The target is a core-binding (CB) domain-containing protein from Eubacteriales, and the sequence used here may be just one domain of it. The binding site is a mostly helical surface, rich in lysine, arginine and histidine, with a short loop beside it.

Target sequence: MSNLYEKMKFEMELRGYSQNTKKHYLNHVRLLERFCNKPLEQILSDEIKQYLHHRIKKGVSYSNIDISCNAFKVMFNSVLKRNWSDDIIIRPKY

Starting design, a minibinder of 84 residues: MEEILSFLDDYLGDIYDGDREFIVEQIEVLIEDAVKKGEISEAEGKRAMRILKRDVKRGKPMREIVQNLRRYLRRVRRRRYLNQ

This is the structural model for those sequences.
């Protein structure tokens, strides 16, 4: 199984992201993985919503949440090819 | 090492209090990663983690926590440079 973080870094390099942006996006995904305590390939959209809800309850800034959502789009849509919509990651529909 | 110091440099100014726990968790992950990559020794990583956790437990302002950890890691970097 390939190193997903290296694949994510490659995708961001192709998009021309700054070094600071790449650093922060990778770190946001690392915290999601730690929170879910399972391989990234097994993380479901509901678990991302649970993670984001957890951070919102703790009072993080909206910009912090926006960075998380953008980072998750790179990992889950671009690397893992989940094709999740913006509503699923940022504003999930019930 | 440079990844940790770069991250800490982002937080030398005013820090939104709501992001405090997120920032501490990021620092913990970065220390663990630096030890895993061999960029700092296991002993240096344990010392960095102890500095972080002690200051957090003492309730220090996030800016001071970042400054103290940054000061220690810059000394670690200086020692490694001088020993090359």
């Amino acid at each position: 199984m390939s190193n997903l973080y290296e694949k994510m870094k490659f995708e961001m390099e192709l998009r021309g992201y700054s070094q600071n942006t790449k650093k922060h996006y990778l770190n946001h995904v690392r915290l999601l993985e730690r929170f879910c305590n399972k391989p990234l390939e097994q993380i479901l959209s509901d678990e991302i919503k649970q993670y984001l809800h957890h951070r919102i309850k703790k009072g993080v800034s909206y910009s912090n949440i926006d960075i998380s959502c953008n980072a998750f789009k790179v990992m889950f849509n671009s690397v893992l090819k989940r094709n999740w919509s913006d509503d699923i990651i940022i504003r999930p529909k019930y | 090492m440079e990844e940790i110091l770069s991250f800490l440099d982002d937080y030398l100014g005013d820090i939104y209090d709501g992001d405090r726990e997120f920032i501490v968790e990021q620092i913990e992950v970065l220390i663990e990663d630096a030890v895993k990559k061999g960029e700092i020794s296991e002993a240096e990583g344990k010392r960095a983690m102890r500095i972080l956790k002690r200051d957090v437990k003492r309730g220090k302002p996030m800016r001071e926590i970042v400054q103290n950890l940054r000061r220690y890691l810059r000394r670690v970097r200086r020692r490694r440079y001088l020993n090359q």

All structures and effects on binding described here come from computer prediction, and none was measured in a laboratory. Each variant carries one mutation in the binder and is compared with the baseline, the best design up to that point.

What does E32N do, given that E32, on the binder's second helix, has no lasting contact with the target? The variant scores far below the baseline, and the model cannot place it on the target with confidence. The contacts do not explain this, though losing a negative charge near such a basic surface may play a part.

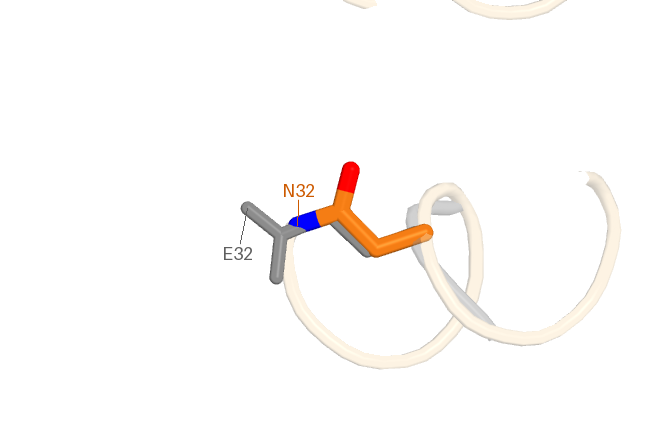
E32N, with no target residue near enough to draw; in the close-ups the old side chain is gray, the new one orange and target residues blue. Dashes in these pictures mark polar contacts in a single prediction; the text goes by what most predictions agree on, which may be fewer bonds.

Y11, on the binder's first helix, only grazes the target's H24. How does Y11E fare? It is predicted to diminish binding, and no reliable binding arrangement emerges. The ring may help support the binder's own helices or cover the edge of the interface, jobs that a charged glutamate would do poorly.

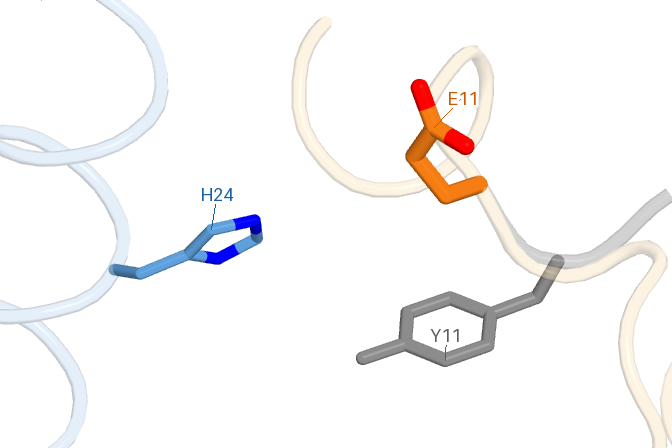
Y11E beside the target's H24.

Early in the second helix, the binder's D19 hydrogen-bonds to both the backbone and the side chain of the target's S61. What happens with D19S? The modelled interaction gets much weaker, and the binder's position becomes uncertain. Serine can form hydrogen bonds, but it is shorter and uncharged, and probably cannot hold both parts of S61 as a carboxylate does.

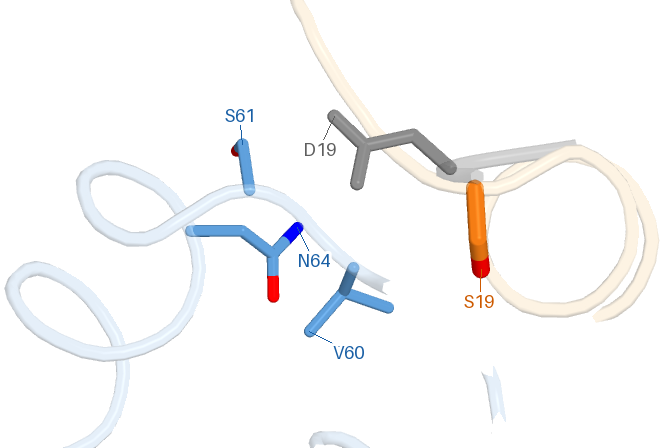
D19S with the target's V60, S61 and N64.

How does D19Y, which puts a large ring in place of the same S61-bonding aspartate, compare? It scores far below the baseline, with no dependable placement. Since both a smaller and a larger side chain lose out, the likely cause is the missing carboxylate more than size alone.

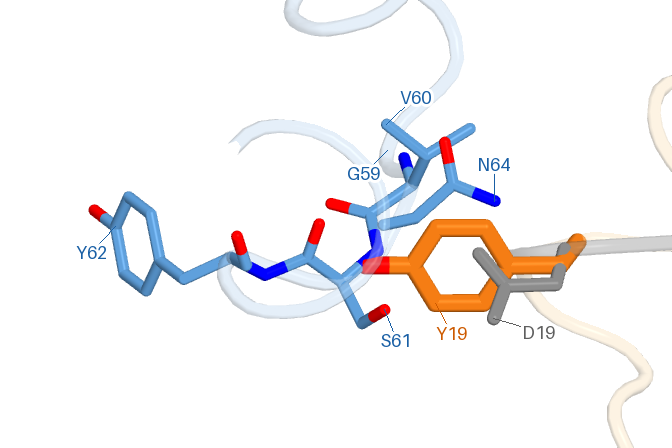
D19Y with target residues G59, V60, S61, Y62 and N64.

Q26, on the binder's second helix, hydrogen-bonds to the backbone of the target's N27 and lies against N27 and L31. What follows from Q26S? The mutation is predicted to boost binding greatly. S26 hydrogen-bonds to the side chain of N27, while the binder's Y11 now settles against the target's H24 and its V29 against L31. A shorter side chain plausibly lets the two proteins sit closer while keeping a polar link. Q26S is carried into the baseline.

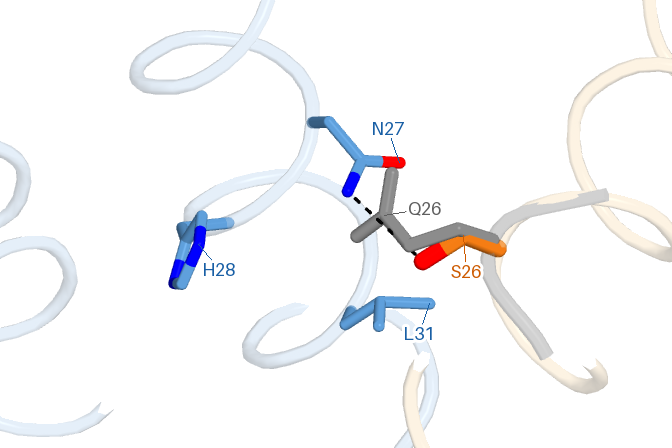
Q26S with the target's N27, H28 and L31.

The binder's F22, also on the second helix, nestles among the target's H28, L31, R55 and N64. What is the effect of F22L? The variant scores far below the baseline, and the model finds no convincing way to dock it. Leucine is still hydrophobic, but it probably lacks the reach and flat face needed to fill this pocket.

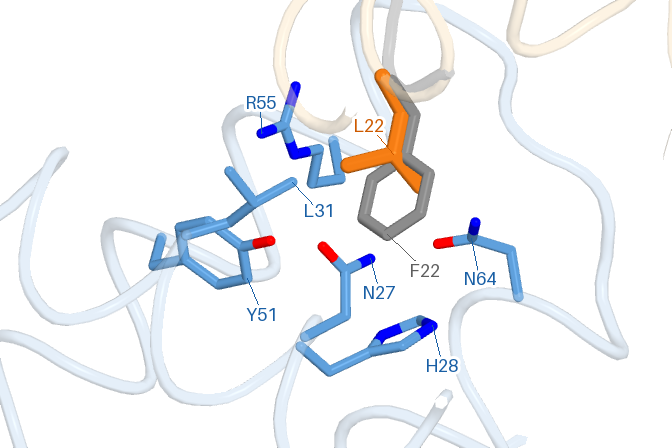
F22L among target residues N27, H28, L31, Y51, R55 and N64.

With S26 in place, the binder's D19 still bonds to the target's S61. Where does D19A leave the design? The modelled interaction gets much weaker, and its geometry is uncertain. Alanine's side chain cannot hydrogen-bond at all, which supports the idea that the link to the target's loop is an anchor.

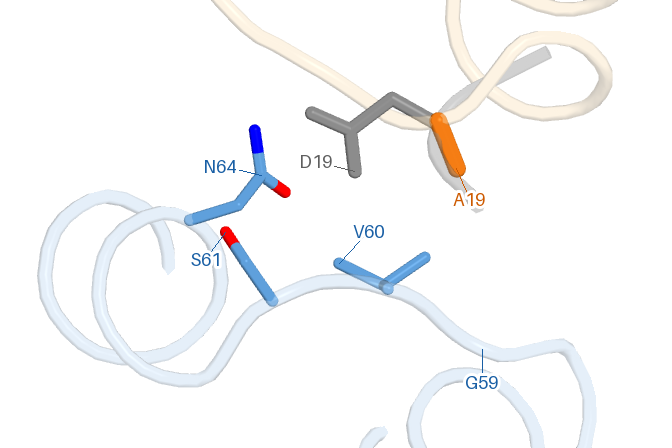
D19A with the target's G59, V60, S61 and N64.

Further along the second helix, the binder's V29 rests against the target's R30, L31 and R34. What does V29E bring? It is predicted to diminish binding sharply. The binder adopts a different pose, in which E29 hydrogen-bonds to the target's H54 and forms a salt bridge with K58. Valine probably suits the nonpolar patch made by L31 and the arginine stems, where a charge would be costly to bury. A new salt bridge is no gain if the original fit is lost.

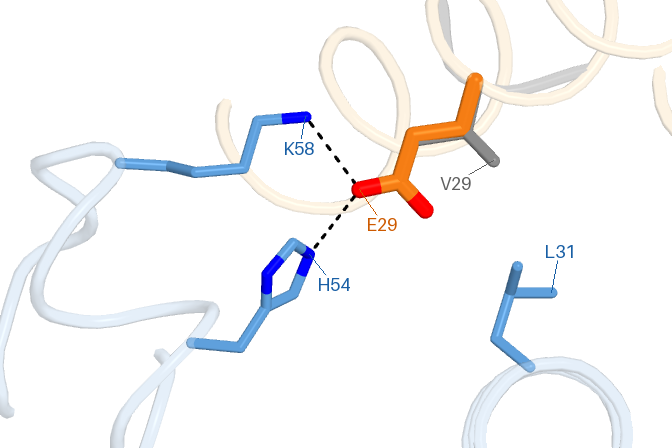
V29E with the target's L31, H54 and K58.

E28, on the binder's second helix, forms a salt bridge with the target's R34. How does E28H compare? It scores about level with the baseline and is not kept. The new histidine only brushes R34, but the binder's E32 takes over the salt bridge. That substitution may explain the tolerance: R34 still has an acidic partner, one helical turn along.

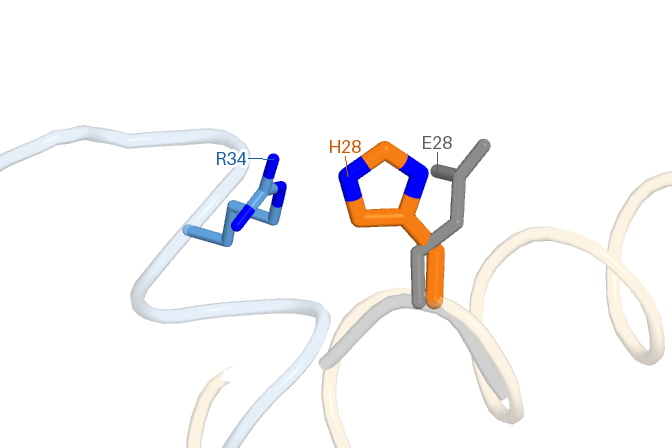
E28H beside the target's R34.

The binder's E25, on the same helix, lies against the target's L31 and forms a salt bridge with R55. What comes of E25S? The modelled interaction gets much weaker. S25 still touches L31, but the bridge to R55 is gone and the binder's E21 no longer rests against the target's K58. A bridge from the binder's E32 to the target's R34 appears without making up the difference. Glutamate's length and charge both seem useful here, perhaps because R55 also lines the pocket for the binder's F22.

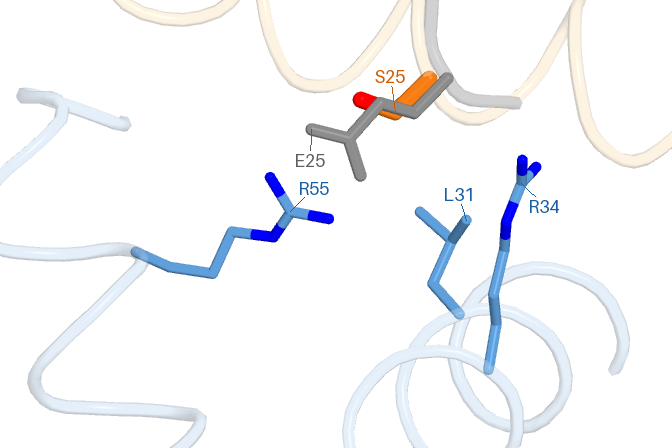
E25S with the target's L31, R34 and R55.

In the loop between the binder's first two helices, Y16 hydrogen-bonds to the backbone of the target's G59 and leans on V60 and S61. What does Y16F change? Predicted binding is essentially unchanged, and the baseline keeps its tyrosine. F16 retains the contacts with V60 and S61 without the hydrogen bond, suggesting that the ring matters more than the hydroxyl. Elsewhere, the salt bridge from the binder's E3 to the target's R30 drops out.

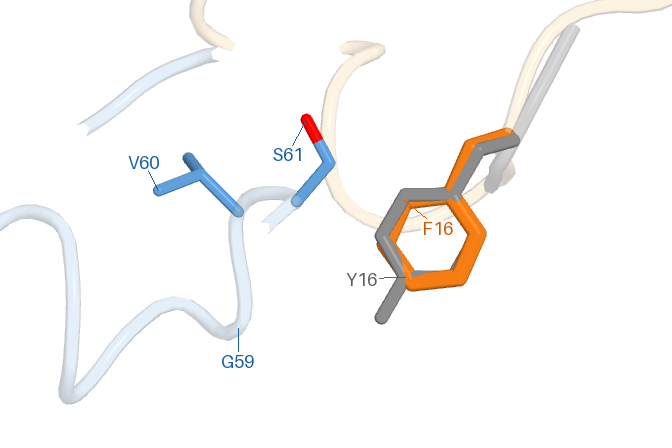
Y16F with the target's G59, V60 and S61.

In the baseline, E3, near the start of the binder's first helix, forms a salt bridge with the target's R30. How does E3A fare? It scores above the baseline. A3 makes no persistent contact with the target, and the binder's D33 pairs with R30 instead. The second helix may offer this arginine a better-placed partner, and alanine's preference for helices may also help. E3A joins Q26S in the baseline.

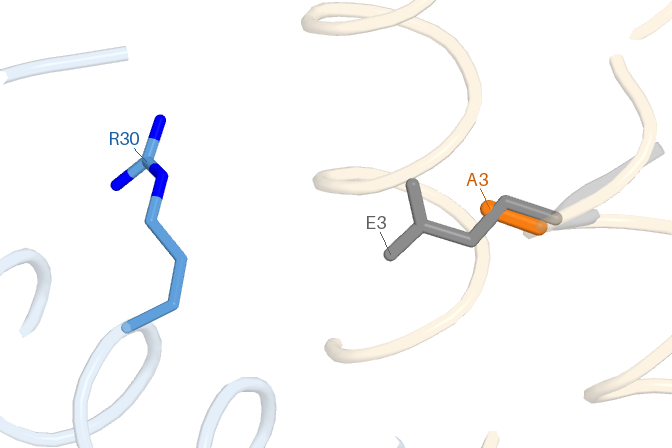
E3A beside the target's R30.

D10, on the binder's first helix, forms a salt bridge with the target's K23, and both hydrogen-bonds to and lies against H24. What happens with D10N? It is predicted to diminish binding. N10 makes only glancing contact with the target's N20 and H24. The binder's S6 also loses its hydrogen bonds to K23, and its Y11 no longer rests on H24. Asparagine is nearly the same shape as aspartate, so the charge is probably what holds this helix close.

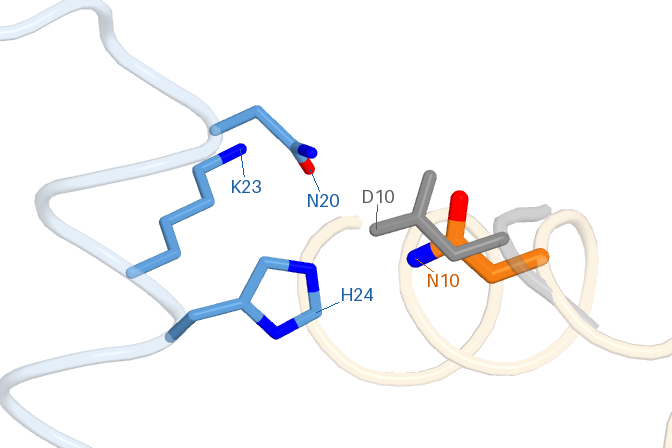
D10N with the target's N20, K23 and H24.

What does D19S do on a baseline carrying both Q26S and E3A, where D19 still bonds to the backbone and side chain of the target's S61? The variant scores far below the baseline, again without a trustworthy placement. Gains elsewhere apparently cannot replace the aspartate's hold on the loop.

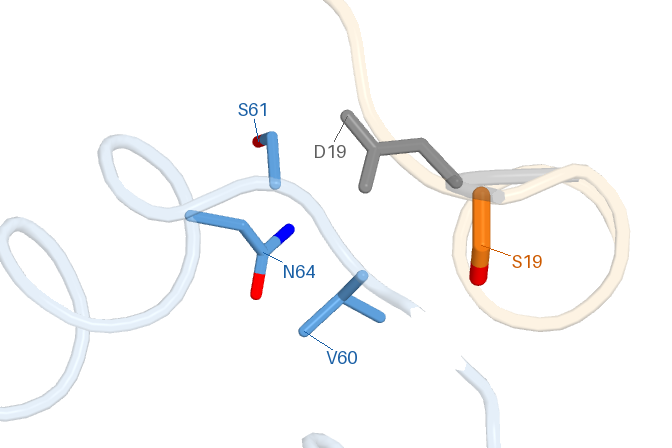
D19S with target residues V60, S61 and N64.

The binder's F22 remains among the target's H28, L31, R55 and N64. How does the polar substitution F22Q turn out? The modelled interaction gets much weaker, and the model cannot settle on a complex. Although the pocket has polar walls, a flexible amide seems a poor substitute for a ring that can lie against histidine, leucine and arginine.

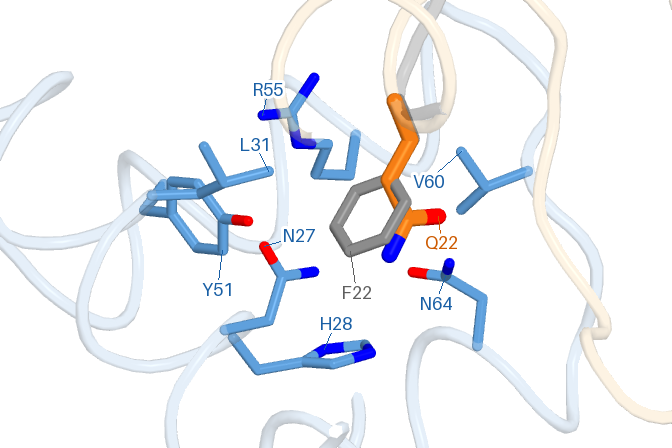
F22Q with nearby target residues, including H28, L31, R55 and N64.

And what of F22W, which enlarges the ring in that same pocket? It scores below the baseline, though by less than the leucine and glutamine variants fell. W22 keeps the contacts with the target's H28, L31, R55 and N64. An aromatic ring thus seems to preserve the arrangement, while tryptophan's extra bulk probably fits less comfortably.

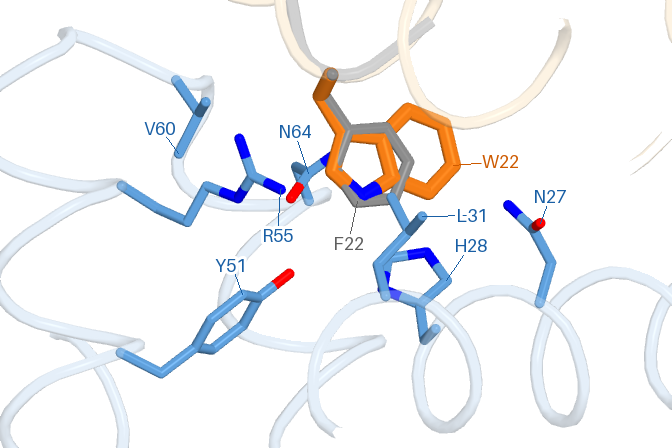
F22W with nearby target residues, including H28, L31, R55 and N64.

How does F22L behave now that E3A is present, with F22 touching the same target residues as before? It is again predicted to diminish binding sharply, and no reliable docking is found. The repeat strengthens the inference that this pocket needs a ring and that hydrophobicity alone is not enough.

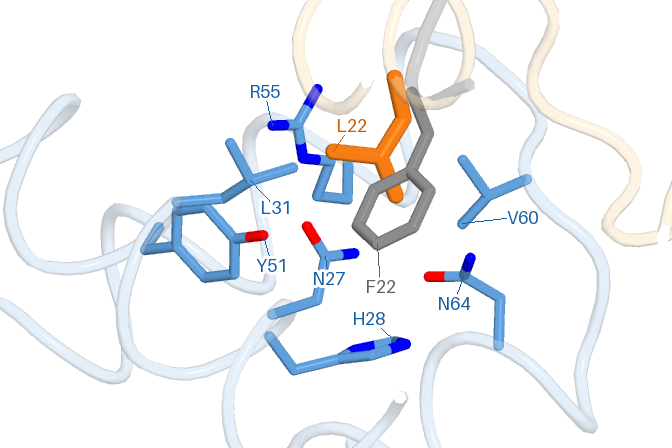
F22L with surrounding target residues, including H28, L31, R55 and N64.

The best design overall is the starting sequence with E3A+Q26S. It scores far above the start, and its interface is predicted with confidence.

Final design: MEAILSFLDDYLGDIYDGDREFIVESIEVLIEDAVKKGEISEAEGKRAMRILKRDVKRGKPMREIVQNLRRYLRRVRRRRYLNQ

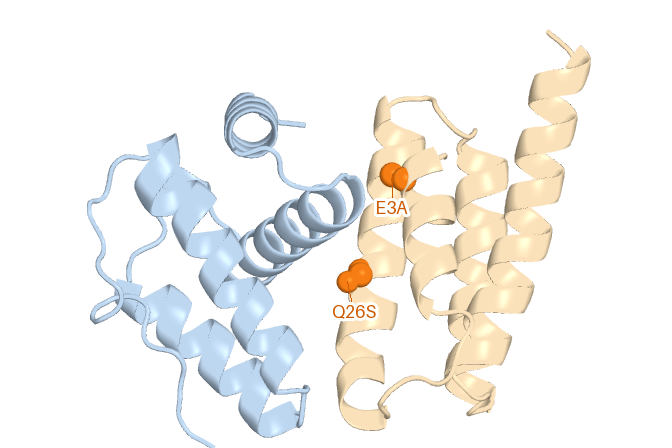
The whole final complex, with the target pale blue, the binder pale orange and the side chains that differ from the start as orange spheres.

For this target, the predictions favor a binder built around phenylalanine at position 22, seated among the target's H28, L31, R55 and N64. Beside it they favor a small polar serine at 26 for the target's N27, and a nonpolar valine at 29 against L31 and the neighboring arginines. Rings suit the edges: tyrosine at 11 by the target's H24, and tyrosine or phenylalanine at 16 against V60 and S61.

They also favor well-placed acids: the binder's D19 for the target's S61, D10 for K23 and H24, and E25 for R55. The target's R30 and R34 appear to accept alternative acidic partners, so binder position 3 does better as alanine and position 28 tolerates histidine. E32 is worth keeping, although its role is unclear.

The changes to avoid, by these predictions, are removing the carboxylate at binder positions 10, 19, 25 or 32, putting glutamate at 11 or 29, restoring the longer glutamine at 26, and replacing the phenylalanine at 22 with a non-aromatic side chain or a bulkier ring.